# Substitutions in a nanobody designed against the Doc toxin

The nanobody covers a largely helical face of the bacterial toxin Doc (death on curing protein), along with a short neighbouring strand. Hydrophobic and acidic side chains share this surface. All structures and binding outcomes here are computed, not measured in a laboratory.

Target sequence: MACEFHPAANGELFDAVTYYDSINLDLGNQFIQEVEQALDRIEQYPQAWAALSENTRRCRLQSFPYGVVYQVAAQGILIVAIMHLQRKPGYWSDRFT

Starting nanobody: QVQLQESGGGLVQAGGSLRLSCAASGRTSSYDNMGWYRQAPGKEREFVATINRDGNTDYADSVKGRFTISRDNAKNTVYLQMNSLKPEDTAVYYCAAAYKFISRDSFRDPEGVNYWGQGTQVTVSS

This is the structural model for those sequences.
């Protein structure tokens, strides 16, 4: 499978999971599950989600105020951010070429 | 959370063997690749070996043929059998784990690891 995380996106994922774990472990588990489900849907339908910029799209999670920001490239899908939706779009612009 | 507990480190003569263990607890169903990194004094942490739940393995070139990683999924434990040890293998060995959607290639980079153990010292004397 060619779905890869940018290191900064992996860090954001870990930070979000850590935050929800501090509330309770069930929320952390649910967050991971929803990210996994989003990745599955992105892999199946990479063009289905709204574009944020050239070659960058965002798939929102169902239960959390986060989106999976990704880029479709020739080699596969790059996960650019696990973005809290209150953040300014484009803050991840230096993560890809 | 995932907690990783290493054991089995120690002092051994060159040419000897050690077996490291790493028991995982917490949300163990959420990750796939587990493995080992090591860090010698004054050096960066480097990849050693990884194994996924299906038993597929990968090794750093410096340890191929000498180290064997294995896994007991029922116990959520990974093992590193280290044979033909050399003084250059002296390091703190860290257990590592990553979520199941993190690729094996990404796991070879420390930034692709989600959980780290506290480390166990392996010292190989000449």
């Amino acid at each position: 499978m060619a779905c890869e995380f940018h290191p900064a996106a992996n860090g954001e994922l870990f930070d979000a999971v850590t935050y929800y774990d501090s509330i309770n472990l069930d929320l952390g588990n649910q967050f991971i599950q929803e990210v996994e489900q989003a990745l599955d849907r992105i892999e199946q339908y990479p063009q289905a989600w709204a574009a944020l910029s050239e070659n960058t799209r965002r798939c929102r999670l169902q239960s959390f105020p986060y989106g999976v920001v990704y880029q479709v490239a020739a080699q596969g899908i790059l996960i650019v951010a696990i973005m809290h939706l209150q953040r300014k779009p484009g803050y991840w612009s230096d993560r890809f070429t | 959370q995932v907690q990783l507990q290493e054991s089995g480190g120690g002092l051994v003569q060159a040419g000897g063997s050690l077996r490291l263990s790493c028991a995982a607890s917490g949300r163990t169903s959420s990750y796939d690749n587990m493995g080992w990194y090591r860090q010698a004094p004054g050096k960066e942490r480097e990849f050693v070996a990884t194994i996924n739940r299906d038993g597929n393995t990968d090794y750093a070139d410096s340890v191929k043929g000498r180290f064997t990683i294995s896994r007991d999924n029922a116990k959520n434990t990974v093992y590193l059998q280290m044979n033909s040890l050399k003084p250059e293998d002296t390091a703190v060995y860290y257990c590592a784990a990553a979520y199941k959607f993190i690729s094996r290639d990404s796991f070879r980079d420390p930034e692709g690891v989600n959980y780290w153990g506290q480390g166990t010292q392996v010292t190989v004397s000449s």

Numbering is sequential along each chain and follows no antibody scheme. Initially, the binder's CDR3 loop sets Tyr99 and Phe101 against a hydrophobic patch of target Phe5, Leu13, Ile32, Val35 and Leu39, while CDR1 reaches target Asp21, Asn29 and Ile32. Each variant modifies the baseline, the best design so far.

## 1. Positions 103 and 106

According to the structural model, changing serine 103 to arginine and serine 106 to glycine decreases binding. Both CDR3 serines hydrogen-bond to target Glu4 in the baseline. The variant cannot be placed reliably, and neither substitution can be blamed alone.

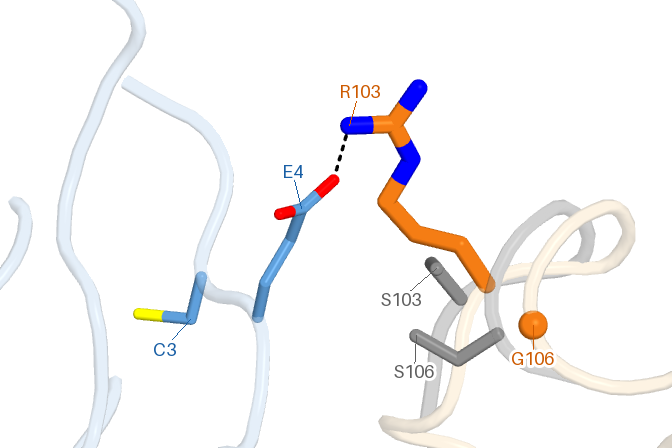
Serine 103 to arginine and serine 106 to glycine, with old side chains gray, new ones orange, and target Cys3 and Glu4 blue. Throughout, dashed lines are the polar contacts of just the one model drawn; the text follows the consensus of the predictions, so the two can differ.

## 2. Positions 53, 101 and 112

Given arginine 53 to lysine, phenylalanine 101 to arginine and glycine 112 to tyrosine, the variant is expected to surpass the baseline in binding. Binder Arg101 gives up some hydrophobic packing but forms salt bridges with target Asp40 and Glu43. Where glycine only grazed Doc, Tyr112 rests on target Pro7 and hydrogen-bonds to the Phe5 backbone and to Asn10. Position 53, in CDR2, makes no lasting contact either way. Their contributions cannot be separated, and all three substitutions carry forward.

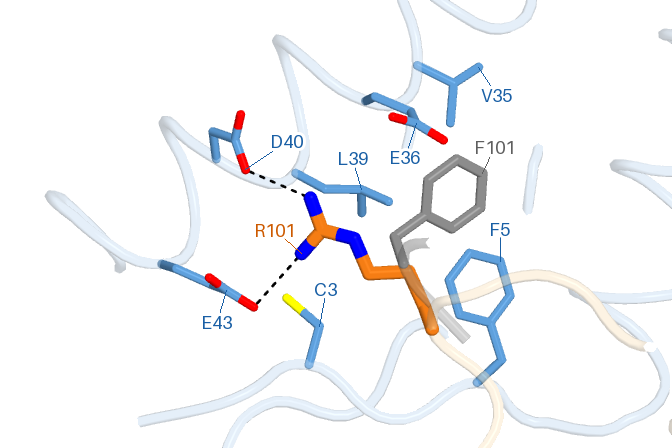
Phenylalanine 101 to arginine, near target Phe5, Leu39, Asp40 and Glu43.

## 3. Positions 101 and 112

Two substitutions are made, arginine 101 to histidine and tyrosine 112 to phenylalanine, and the predicted outcome is essentially no change. The new rings keep contact with target Phe5, Leu39 and Pro7, while the salt bridges and the bond to the Phe5 backbone disappear. Packing may therefore matter more here than those polar contacts. The baseline stays.

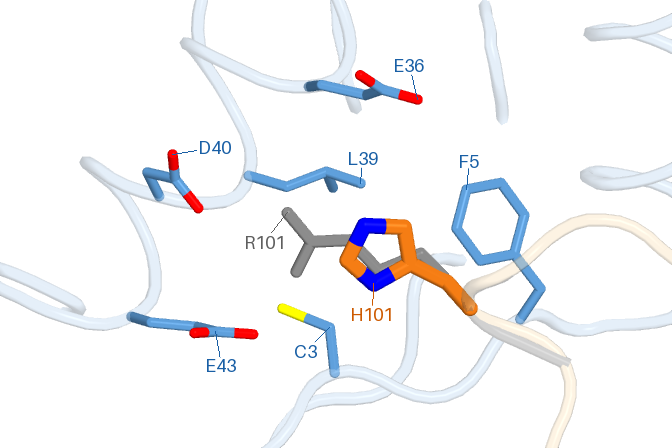
Arginine 101 to histidine, near target Phe5, Leu39, Asp40 and Glu43.

## 4. Position 99

In the model, tyrosine 99 to arginine sharply decreases binding. The tyrosine lies against target Phe5, Leu13 and Ile32 and hydrogen-bonds to Glu36. Arginine yields no dependable binding geometry, plausibly because its charge suits this hydrophobic patch poorly.

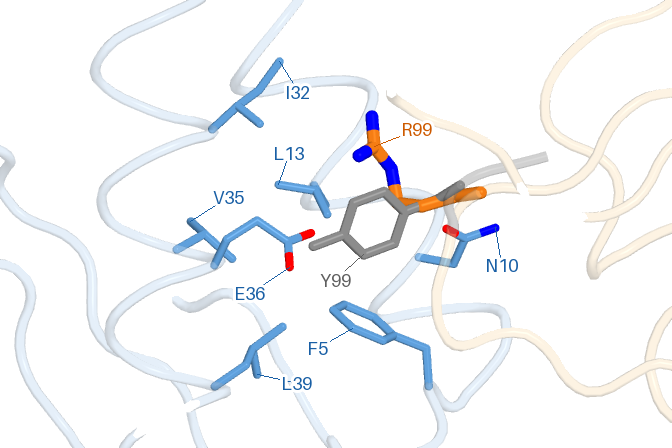
Tyrosine 99 to arginine, near target Phe5, Leu13, Ile32 and Glu36.

## 5. Position 30

With serine 30 to aspartate, the variant is expected to roughly equal the baseline. The CDR1 aspartate touches target Ile32 more fully than serine does, without evident benefit, and is not retained.

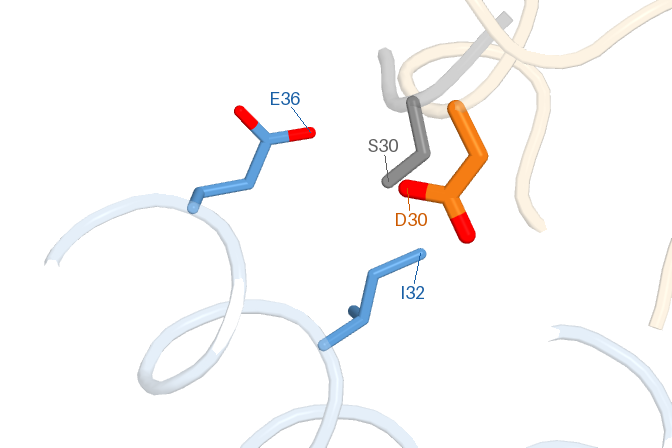
Serine 30 to aspartate, beside target Ile32 and Glu36.

## 6. Positions 99 and 101

The binder receives tyrosine 99 to phenylalanine and arginine 101 to tyrosine, and the computed outcome is an improvement. Phe99 loses the hydrogen bond to target Glu36 but extends its packing to Leu39. Tyr101 trades the salt bridges for contact with target Glu36, including a hydrogen bond to its backbone. Binder Ser30 and Ser103 gain hydrogen bonds to target Glu36 and Glu4, respectively. The two rings together appear to suit the patch, and both enter the baseline.

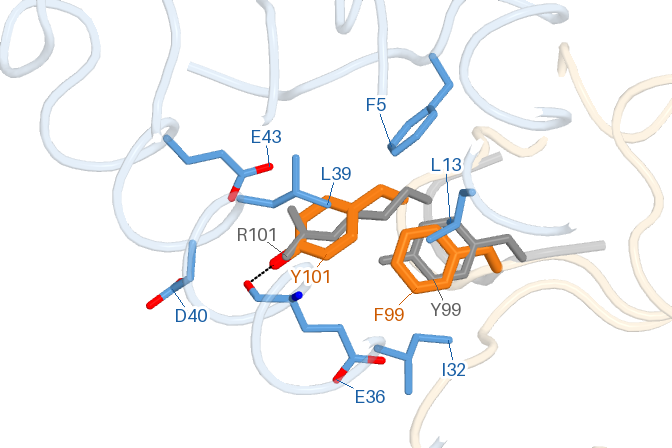
Tyrosine 99 to phenylalanine and arginine 101 to tyrosine, near target Phe5, Leu13, Glu36 and Leu39.

## 7. Positions 99, 111 and 114

The model indicates that phenylalanine 99 to leucine, glutamate 111 to threonine and asparagine 114 to leucine together greatly decrease binding. No credible complex emerges. Binder Glu111 only skims Doc, so the likelier causes are loss of the ring at 99 or of Asn114's hydrogen bond to target Asn10.

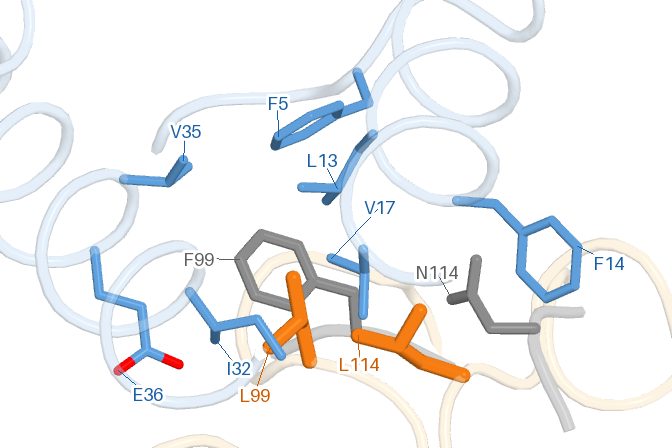
Phenylalanine 99 to leucine and asparagine 114 to leucine, near target Phe5, Leu13, Phe14 and Ile32.

## 8. Position 115

Given tyrosine 115 to histidine, binding is expected to stay near the baseline. Either ring leans on target Phe14, which may explain the tolerance. Tyrosine is kept.

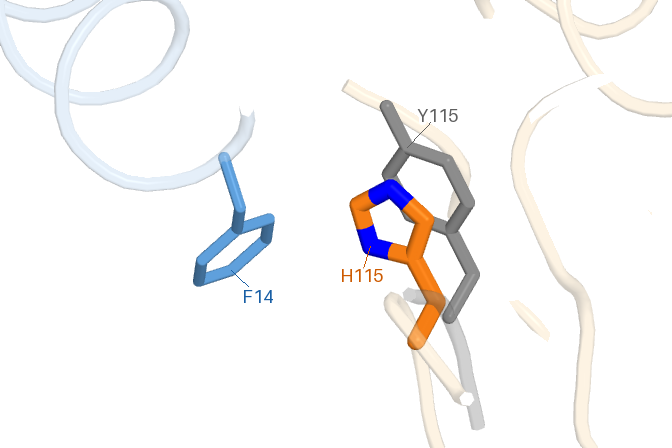
Tyrosine 115 to histidine, beside target Phe14.

## 9. Position 100

The substitution is lysine 100 to proline, and the predicted outcome is a steep decline. Lysine forms a salt bridge with target Glu36, whereas the variant has no well-defined placement. Proline removes the charge and may also distort CDR3.

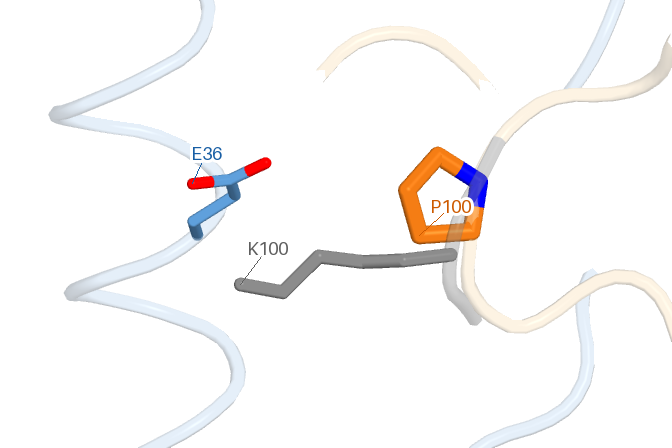
Lysine 100 to proline, beside target Glu36.

## 10. Positions 27 and 100

According to the model, arginine 27 to leucine with lysine 100 to asparagine severely weakens binding. In the baseline, binder Arg27 pairs with target Asp21 and hydrogen-bonds to Asn29, while binder Lys100 pairs with target Glu36. The variant's position on Doc is uncertain, possibly because both acids lose their positive partners.

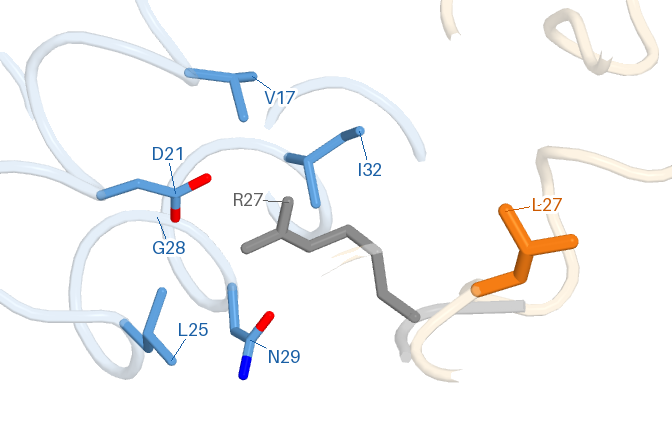
Arginine 27 to leucine, overlaid on the baseline's pose, near target Asp21, Asn29 and Ile32.

## 11. Position 101

With tyrosine 101 to valine, the variant is expected to fall short of the baseline. Valine still touches target Phe5 and Leu39 but loses both packing and hydrogen bonding with Glu36, suggesting that it is too short for the site.

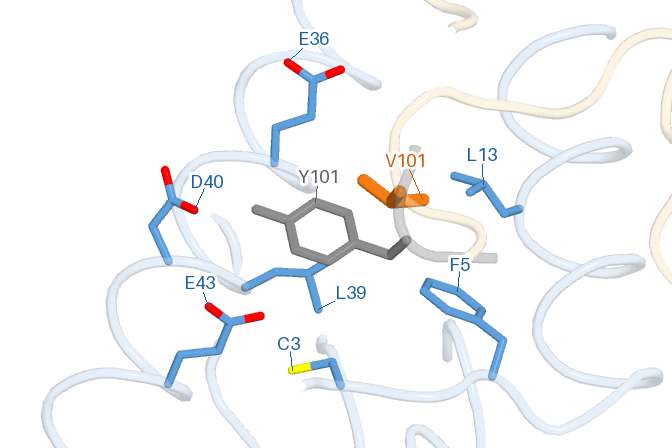
Tyrosine 101 to valine, near target Phe5, Glu36 and Leu39.

## 12. Positions 100 and 101

Lysine 100 to proline is combined with tyrosine 101 to phenylalanine, and the computed outcome is a decline. The salt bridge and hydrogen bond to target Glu36 vanish, although Phe101 additionally reaches target Leu13 and Val35. That wider packing may explain why the loss is milder than with proline alone.

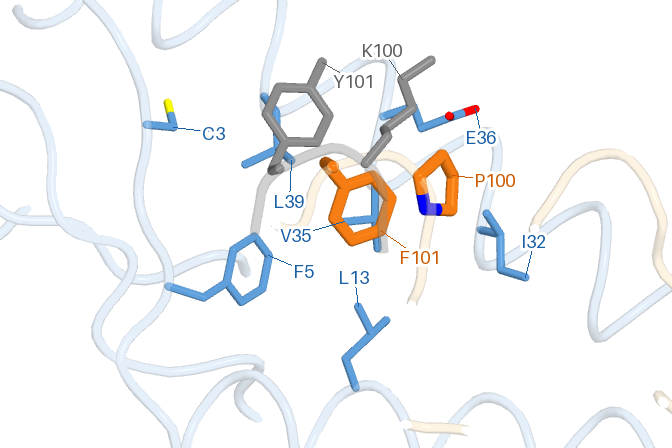
Lysine 100 to proline and tyrosine 101 to phenylalanine, near target Phe5, Leu13, Val35 and Glu36.

## 13. Position 30

In the model, serine 30 to phenylalanine leaves binding about the same. The ring replaces a hydrogen bond to target Glu36 with packing against Leu13, Ile32 and Glu36. Binder Phe99 meanwhile gains target Phe14 but loses Phe5, Ile32 and Glu36, so the effects may cancel. Serine stays.

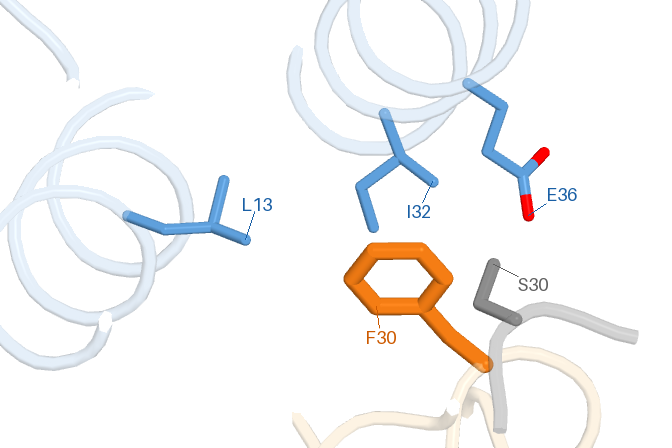
Serine 30 to phenylalanine, near target Leu13, Ile32 and Glu36.

## 14. Position 102

Given isoleucine 102 to serine, binding is expected to fall far below the baseline. Isoleucine sits against target Phe5 and Asn10, a contact that small, polar serine probably cannot supply. The variant finds no convincing fit.

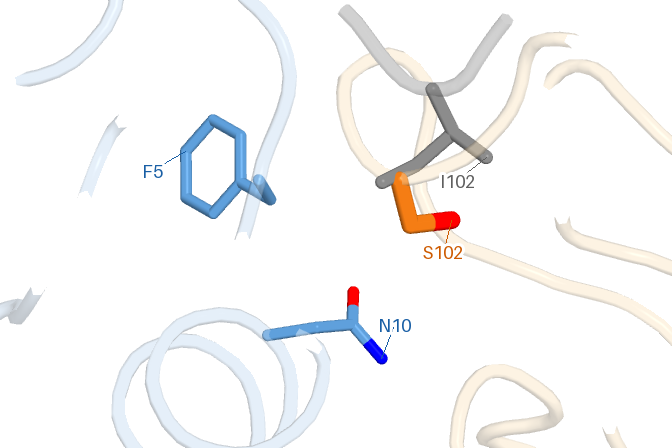
Isoleucine 102 to serine, beside target Phe5 and Asn10.

## 15. Positions 29 and 103

The substitutions are serine 29 to threonine and serine 103 to arginine, and the predicted outcome is a decline. Position 29 has no stable contact before or after, and Arg103 turns a hydrogen bond with target Glu4 into a salt bridge. The cost may lie elsewhere, as binder Ser30 and Phe99 lose target Glu36, and Phe99 also loses target Phe5.

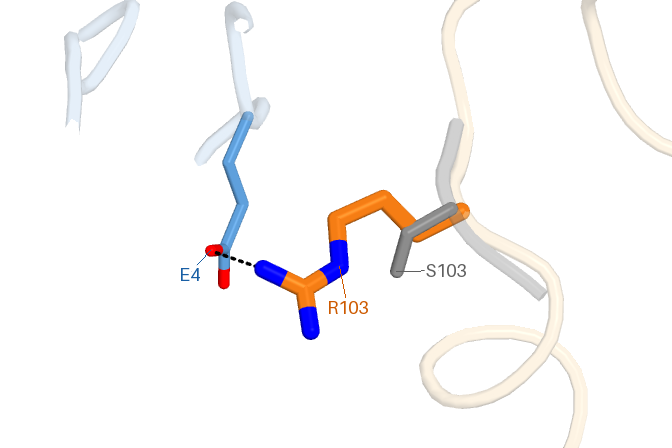
Serine 103 to arginine, beside target Glu4.

## 16. Position 104

According to the model, arginine 104 to isoleucine increases binding. Neither side chain holds a contact with Doc, so direct interactions do not explain the gain. Elsewhere, binder Tyr31, Glu111 and Tyr112 gain packing with target Ile32, Pro7 and Phe5, respectively, while binder Asn114 loses its hydrogen bond. The substitution is retained.

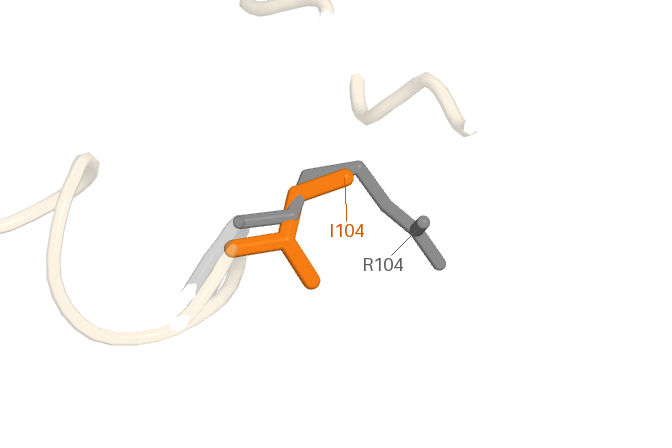
Arginine 104 to isoleucine, with no target residue near enough to draw.

## What Doc wants from a binder

Variant 16 is the best design, with predicted binding far above that of the starting nanobody. It carries Lys53, Phe99, Tyr101, Ile104 and Tyr112.

Final nanobody: QVQLQESGGGLVQAGGSLRLSCAASGRTSSYDNMGWYRQAPGKEREFVATINKDGNTDYADSVKGRFTISRDNAKNTVYLQMNSLKPEDTAVYYCAAAFKYISIDSFRDPEYVNYWGQGTQVTVSS

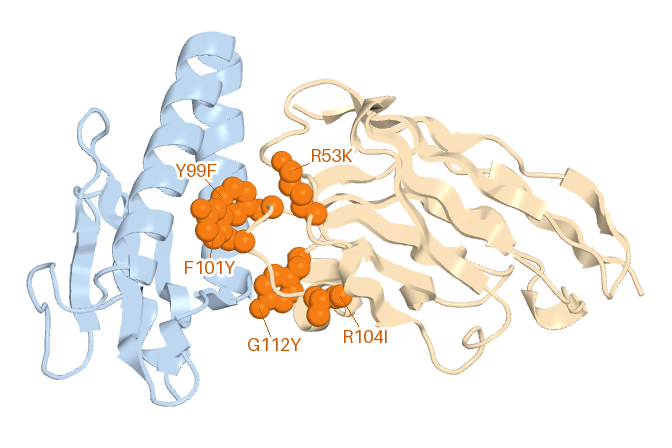
The final complex, with Doc pale blue, the binder pale orange, and side chains that differ from the start as orange spheres.

The predictions favor a hydrophobic CDR3 core, with aromatic rings at 99 and 101 and isoleucine at 102, over target Phe5, Leu13, Ile32 and Leu39. In the final design, Tyr101 also hydrogen-bonds to target Asp40. Rings at binder positions 112 and 115 cover target Pro7 and Phe14, and their exact identity seems less important. Around this core, the favored designs keep positive Arg27 and Lys100 opposite target Asp21 and Glu36, although no variant isolates the effect of either charge. Binder position 30 is tolerant, and isoleucine is preferred to arginine at 104.

The predictions disfavor arginine at 99, proline at 100, valine at 101 and serine at 102. Leucine at 27 or 99 and arginine at 103 also appear only in poorer variants, though always alongside other substitutions. An added salt bridge does not by itself ensure better predicted binding, so new contacts should be weighed against any packing lost from the core.